A histidine sits in a loop just ahead of a helix on the target, a winged helix DNA-binding domain-containing protein. It belongs to the site faced by the binder, a nanobody whose three variable loops are called CDR1, CDR2 and CDR3. All structures and binding outcomes here are predicted, not measured.

Target sequence: MSEDGFDLIIHAPNRLKICALLDSVERAEFGVVQERLGVSASVLSKHVGVLMDAGYVRQDKAVRDTRQRVWLLLTSAGREAYRGHVAALHEIVAQASEPAVGGGDA

Starting nanobody: QLQLQESGPGLVKPSETLSLTCTVSGGSVSGSGYLWSWIRQPPGKGLEWIGHILGGEFPKYNPSLENRVTISVDTSKNQFSLKLSSVTAADTAVYYCARLALTEDSPELKVYRGQGTLVTVSS

Residues are numbered sequentially along each chain, not by an antibody scheme. Each mutant is made from, and compared with, the best design so far, called the incumbent.

## Mutant 1

Problem: Binder L102, in CDR3, rests against target L16. What does L102I do?

Solution: Predicted binding is stronger, and this mutant becomes the incumbent. I102 keeps target L16 and adds H11, A12 and P13, while binder E104 trades contact with target P13 for a salt bridge to R15. Isoleucine branches closer to the backbone, which probably suits this surface.

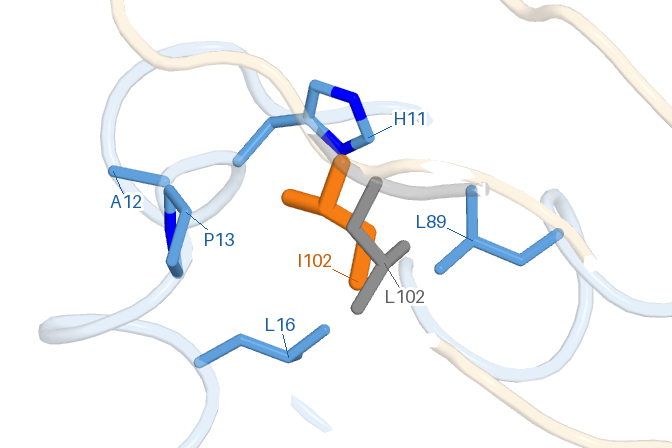
L102I beside target H11, A12, P13 and L16, with the old side chain gray, the new one orange and target residues blue. Here and below, any dashes link polar atoms that lie close in one sampled model; the text goes by what most predictions agree on, which may be fewer bonds.

## Mutant 2

Problem: Binder S32, in CDR1, hydrogen-bonds to target K17. How does S32D fare?

Solution: Predicted binding is essentially unchanged, so the incumbent stays. D32 forms a salt bridge with K17, but the cost of drawing both charges away from water may cancel the benefit.

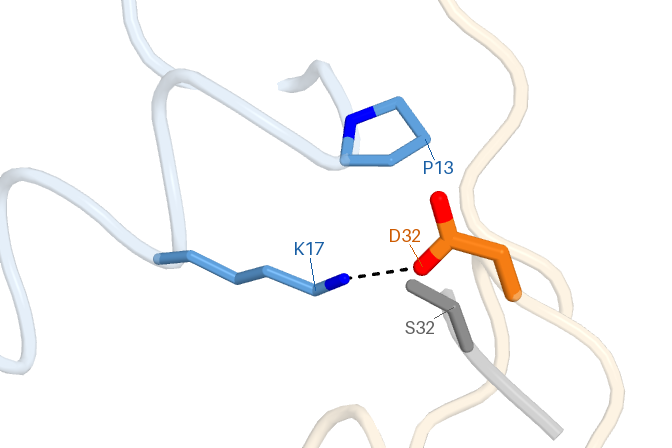
S32D beside target P13 and K17.

## Mutant 3

Problem: Binder F58, in CDR2, lies against target K17, A20 and L21. What follows from F58A?

Solution: Predicted binding is far weaker, and F58 stays. The mutant cannot be placed reliably on the target, plausibly because a methyl group cannot cover the helix face as the ring does.

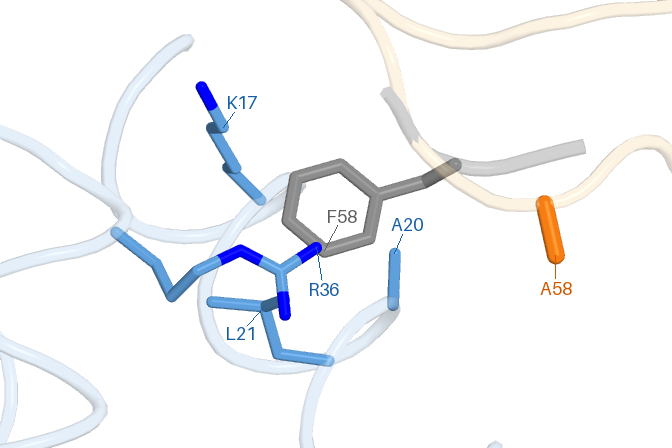
F58A with target K17, A20, L21 and R36.

## Mutant 4

Problem: In CDR3, D105 grazes target H11, and L109 contacts target F6 and I92. What does D105G/L109P do?

Solution: Predicted binding is improved, and both substitutions carry forward. G105 only brushes target L8 and H11, while P109 contacts F6, H11 and I92. Binder W49 gains a hydrogen bond to target H90, and binder V111 eases off target V93. Glycine's freedom and proline's rigidity may reshape the loop favorably, though neither is tested alone.

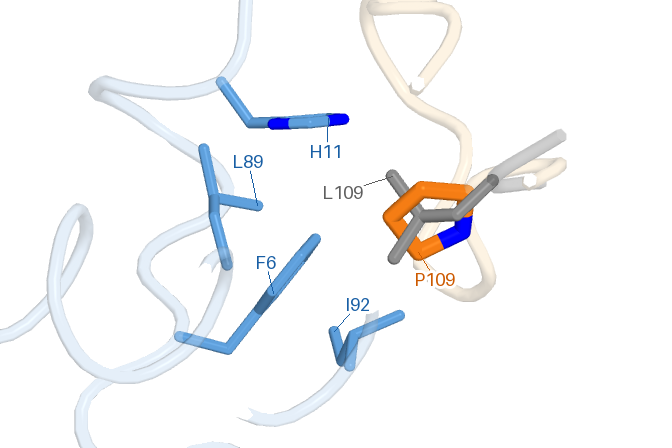
L109P with target F6, H11, L89 and I92.

## Mutant 5

Problem: Binder I102 sits against target H11, A12, P13 and L16. What happens with I102S?

Solution: Predicted binding is sharply reduced, so I102 remains. No dependable arrangement of the complex emerges. Serine is probably too small and polar for this largely nonpolar patch.

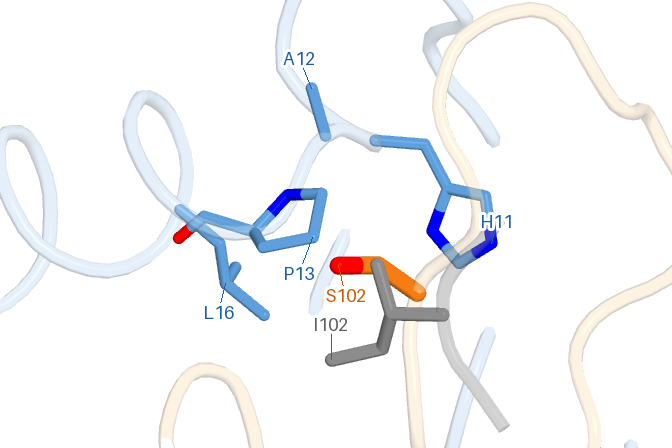
I102S beside target H11, A12, P13 and L16.

## Mutant 6

Problem: Binder I102 covers that same patch, and its neighbor T103 skims target H11. How does I102L/T103R compare?

Solution: The incumbent holds, as predicted binding is weaker. L102 keeps only target P13 and L16, and R103 hardly reaches H11, although binder V111 regains target V93. Given mutant 1, leucine is the likely cause, but arginine may contribute.

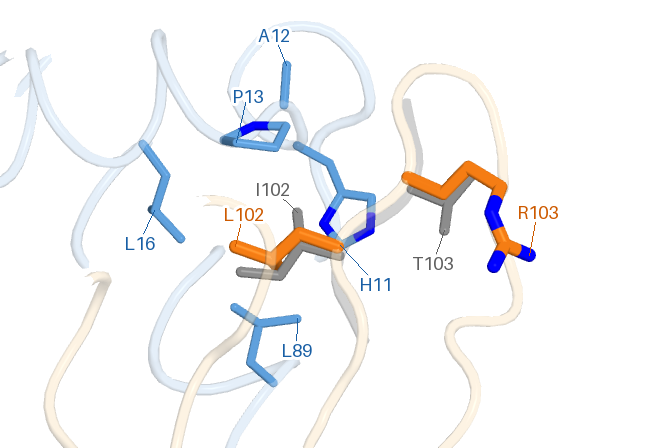
I102L/T103R with target H11, A12, P13 and L16.

## Mutant 7

Problem: Binder F58 contacts target K17, A20, L21 and R36, while V111 in CDR3 lightly touches target I92 and V93. What does F58R/V111I do?

Solution: Predicted binding is much weaker, and neither substitution is kept. I111 settles against target I92, V93 and A96, but R58 finds no lasting target contact, and binder W49 loses its hydrogen bond. Losing the ring probably dominates, and a positive charge near target K17 and R36 may add repulsion.

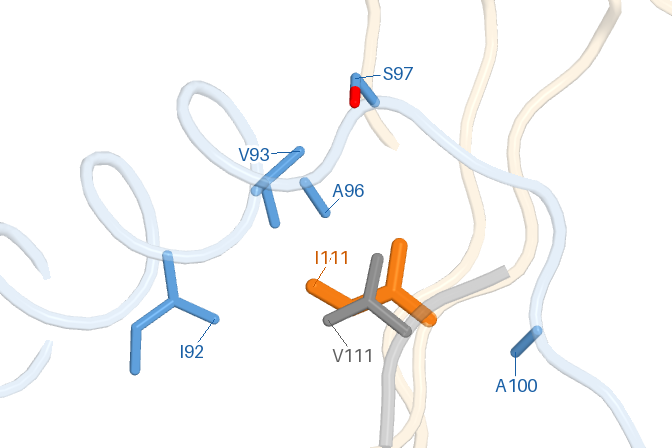
V111I beside target I92, V93 and A96.

## Mutant 8

Problem: In CDR3, P107 grazes target F6 and L8, and P109 meets target F6, H11 and I92. What comes of P107W/P109L?

Solution: Predicted binding is reduced, so both prolines stay. W107 presses on target F6 and L8, and binder V111 regains target V93, but L109 misses target H11. Removing two prolines may loosen the loop, though the effects cannot be separated.

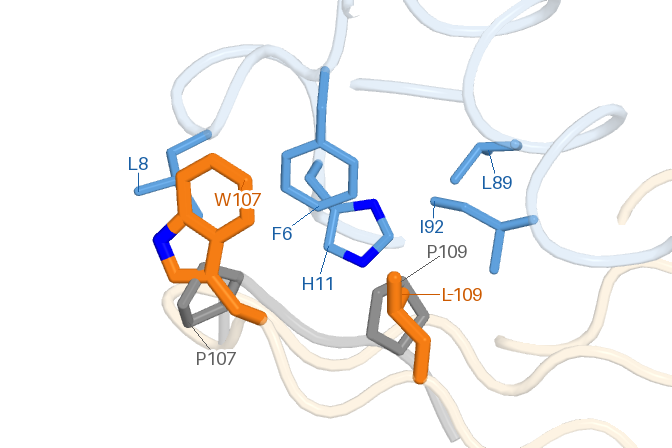
P107W/P109L with target F6, L8, H11 and I92.

## Mutant 9

Problem: In the incumbent, S32 only brushes target P13 and K17. How does S32Q fare?

Solution: There is no clear change in predicted binding, and serine stays. Q32 hydrogen-bonds to target K17, while binder P109 loses target H11. The new bond may simply replace one with water.

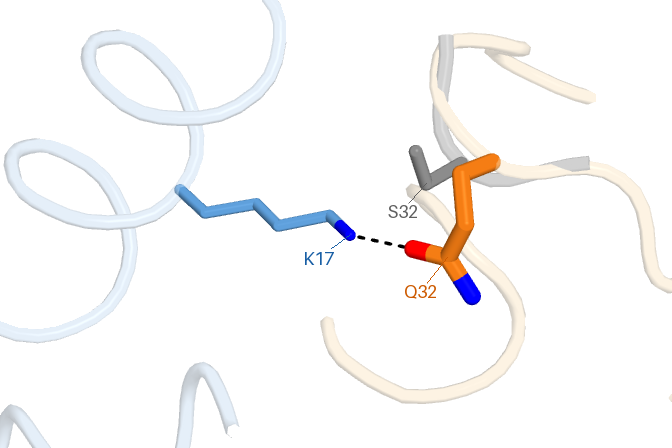
S32Q beside target K17.

## Mutant 10

Problem: Binder I102 contacts target H11, A12, P13 and L16. What is the effect of I102F?

Solution: Predicted binding is far weaker, and the incumbent stands. F102 touches the same residues, and binder L35 gains target L16 and L89. However, binder W49 loses its hydrogen bond to target H90, and binder P109 loses target H11. Contacts alone hardly explain so large a drop, but the bulky ring may disturb the surrounding fit.

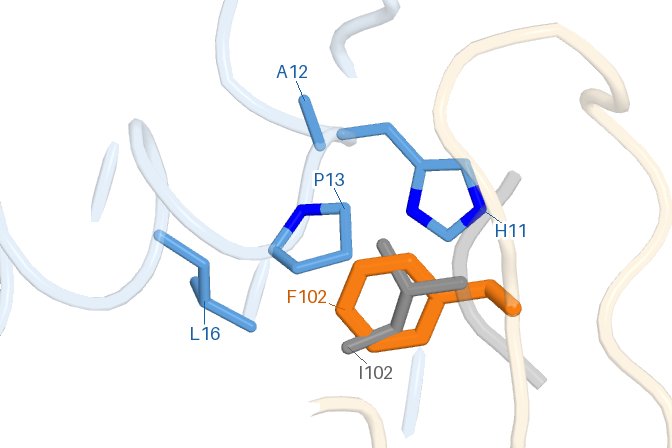
I102F with target H11, A12, P13 and L16.

## Mutant 11

Problem: G33, in CDR1, skims target P13, and binder F58 lies on target K17, A20, L21 and R36. What does G33M/F58T do?

Solution: Predicted binding is greatly reduced, and the pair is dropped. M33 rests on target P13, and binder E57 gains a salt bridge to target K17, but T58 makes no consistent contact. Binder W49 and R113 also lose interactions. As in mutant 3, the missing ring is the likeliest cause.

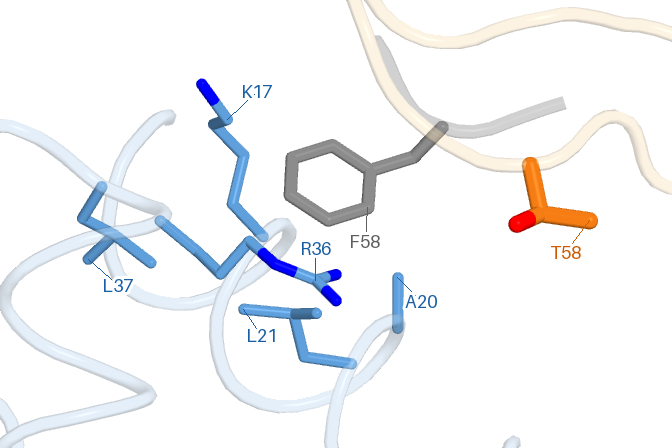
F58T beside target K17, A20, L21 and R36.

## Mutant 12

Problem: Binder H52, in CDR2, hydrogen-bonds to target H90. How does H52Q compare?

Solution: Glutamine gives weaker predicted binding, so H52 stays. Q52 still bonds to H90, but binder W49 no longer does. Binder L35 and V111 gain target L89 and V93, respectively. The histidine ring may organize this region better than a flexible amide.

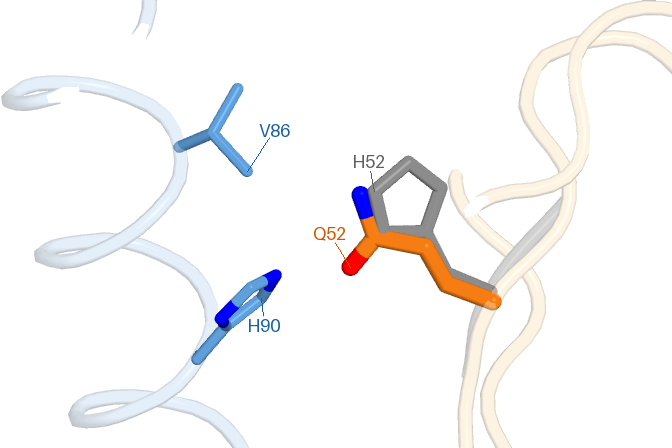
H52Q with target V86 and H90.

## Mutant 13

Problem: Binder S106, in CDR3, makes glancing contact with target F6, L8 and H11. What happens with S106D?

Solution: Predicted binding is stronger, making this the new incumbent. D106 touches those residues just as faintly, while binder V111 regains target V93 and binder W49 loses its hydrogen bond. These contacts do not explain the gain, though aspartate might steady the turn before binder P107.

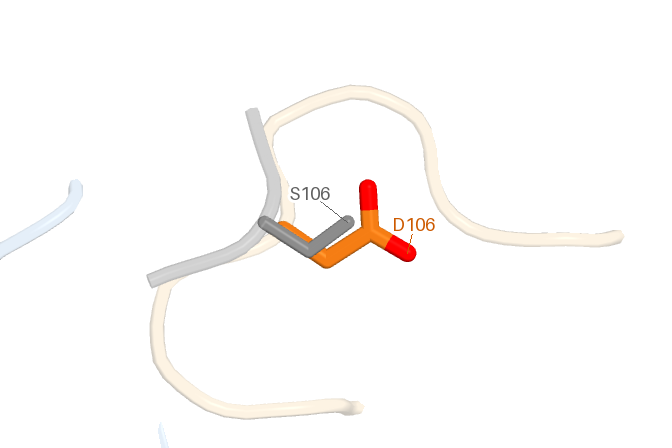
Close-up of S106D on the binder.

## Mutant 14

Problem: Binder S32 now has a backbone hydrogen bond with target K17. What does S32D do in this setting?

Solution: Predicted binding is again about the same, and the incumbent remains. D32 forms a salt bridge with target K17, but binder K60 loses its own with target D23, perhaps an even trade.

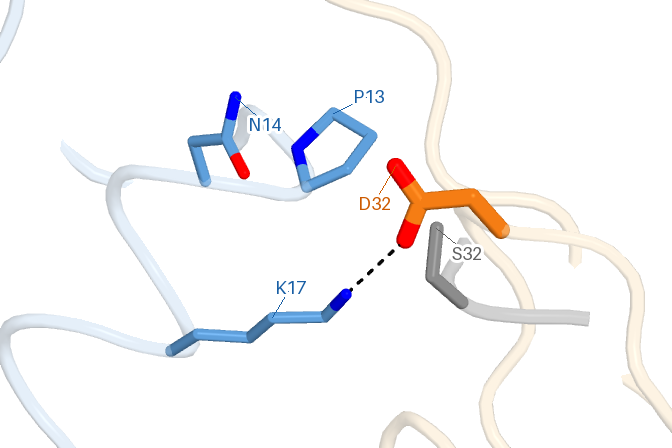
S32D with target P13, N14 and K17.

## Mutant 15

Problem: Starting from that same backbone bond between binder S32 and target K17, what does S32Y do?

Solution: Tyrosine leaves predicted binding effectively unchanged and is not kept. Y32 leans on target P13 and hydrogen-bonds to N14. Such tolerance suggests that the side chain here contributes little.

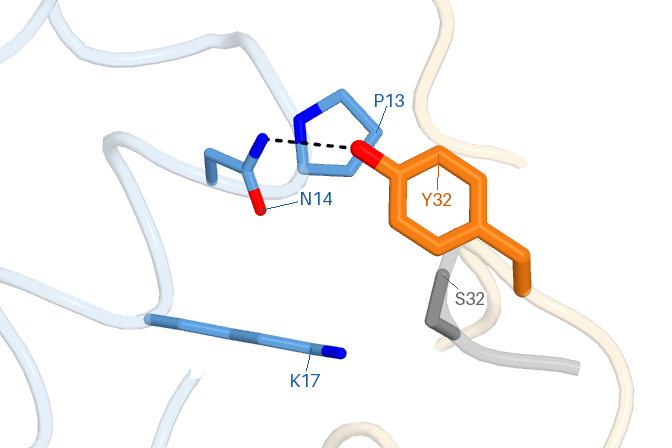
S32Y beside target P13, N14 and K17.

## Mutant 16

Problem: S37, in CDR1, grazes target V93, and binder P109 contacts target F6, H11 and I92. How does S37I/P109I fare?

Solution: Predicted binding is weaker, so neither substitution carries forward. I37 sits against target V93 and I109 keeps proline's partners, but binder L100 loses target I92. Added bulk or lost rigidity may shift CDR3, and either substitution could be responsible.

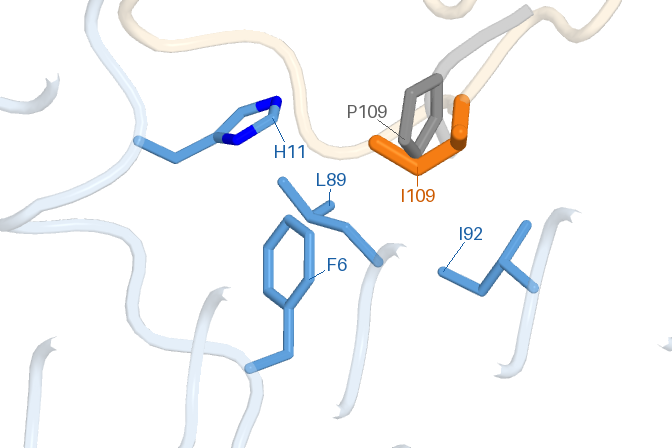
P109I with target F6, H11, L89 and I92.

## The final design

The best design is mutant 13, which carries L102I/D105G/S106D/L109P. Its interface is modelled with confidence, and its predicted binding is far stronger than that of the starting nanobody.

Final sequence: QLQLQESGPGLVKPSETLSLTCTVSGGSVSGSGYLWSWIRQPPGKGLEWIGHILGGEFPKYNPSLENRVTISVDTSKNQFSLKLSSVTAADTAVYYCARLAITEGDPEPKVYRGQGTLVTVSS

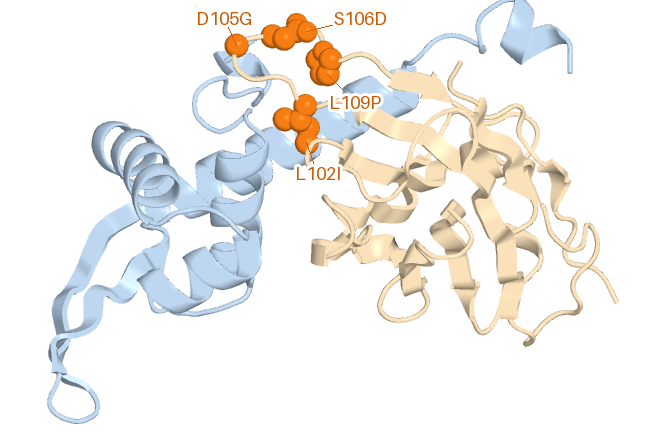
The whole final complex, with the target pale blue, the binder pale orange and side chains that differ from the start as orange spheres.

## What this target wants

The predictions favor two hydrophobic anchors on the binder. One is phenylalanine at 58, lying across target K17, A20 and L21. The other is isoleucine at 102, fitted against target H11, A12, P13 and L16. Histidine at binder position 52 is also preferred over glutamine opposite target H90.

In CDR3, the predictions favor D106 and the G105/P109 pair, possibly for loop shape. Binder L100 and V111 add nonpolar contact around target V93, and binder K60 and E104 form salt bridges with target D23 and R15, respectively, though none of these roles is tested alone. Binder position 32 accepts charged, polar or aromatic side chains without clear gain.

The predictions argue against removing the ring at 58, placing serine, phenylalanine or even leucine at 102, and, less certainly, replacing P109. Extra contacts elsewhere do not rescue predicted binding in any mutant that loses an anchor.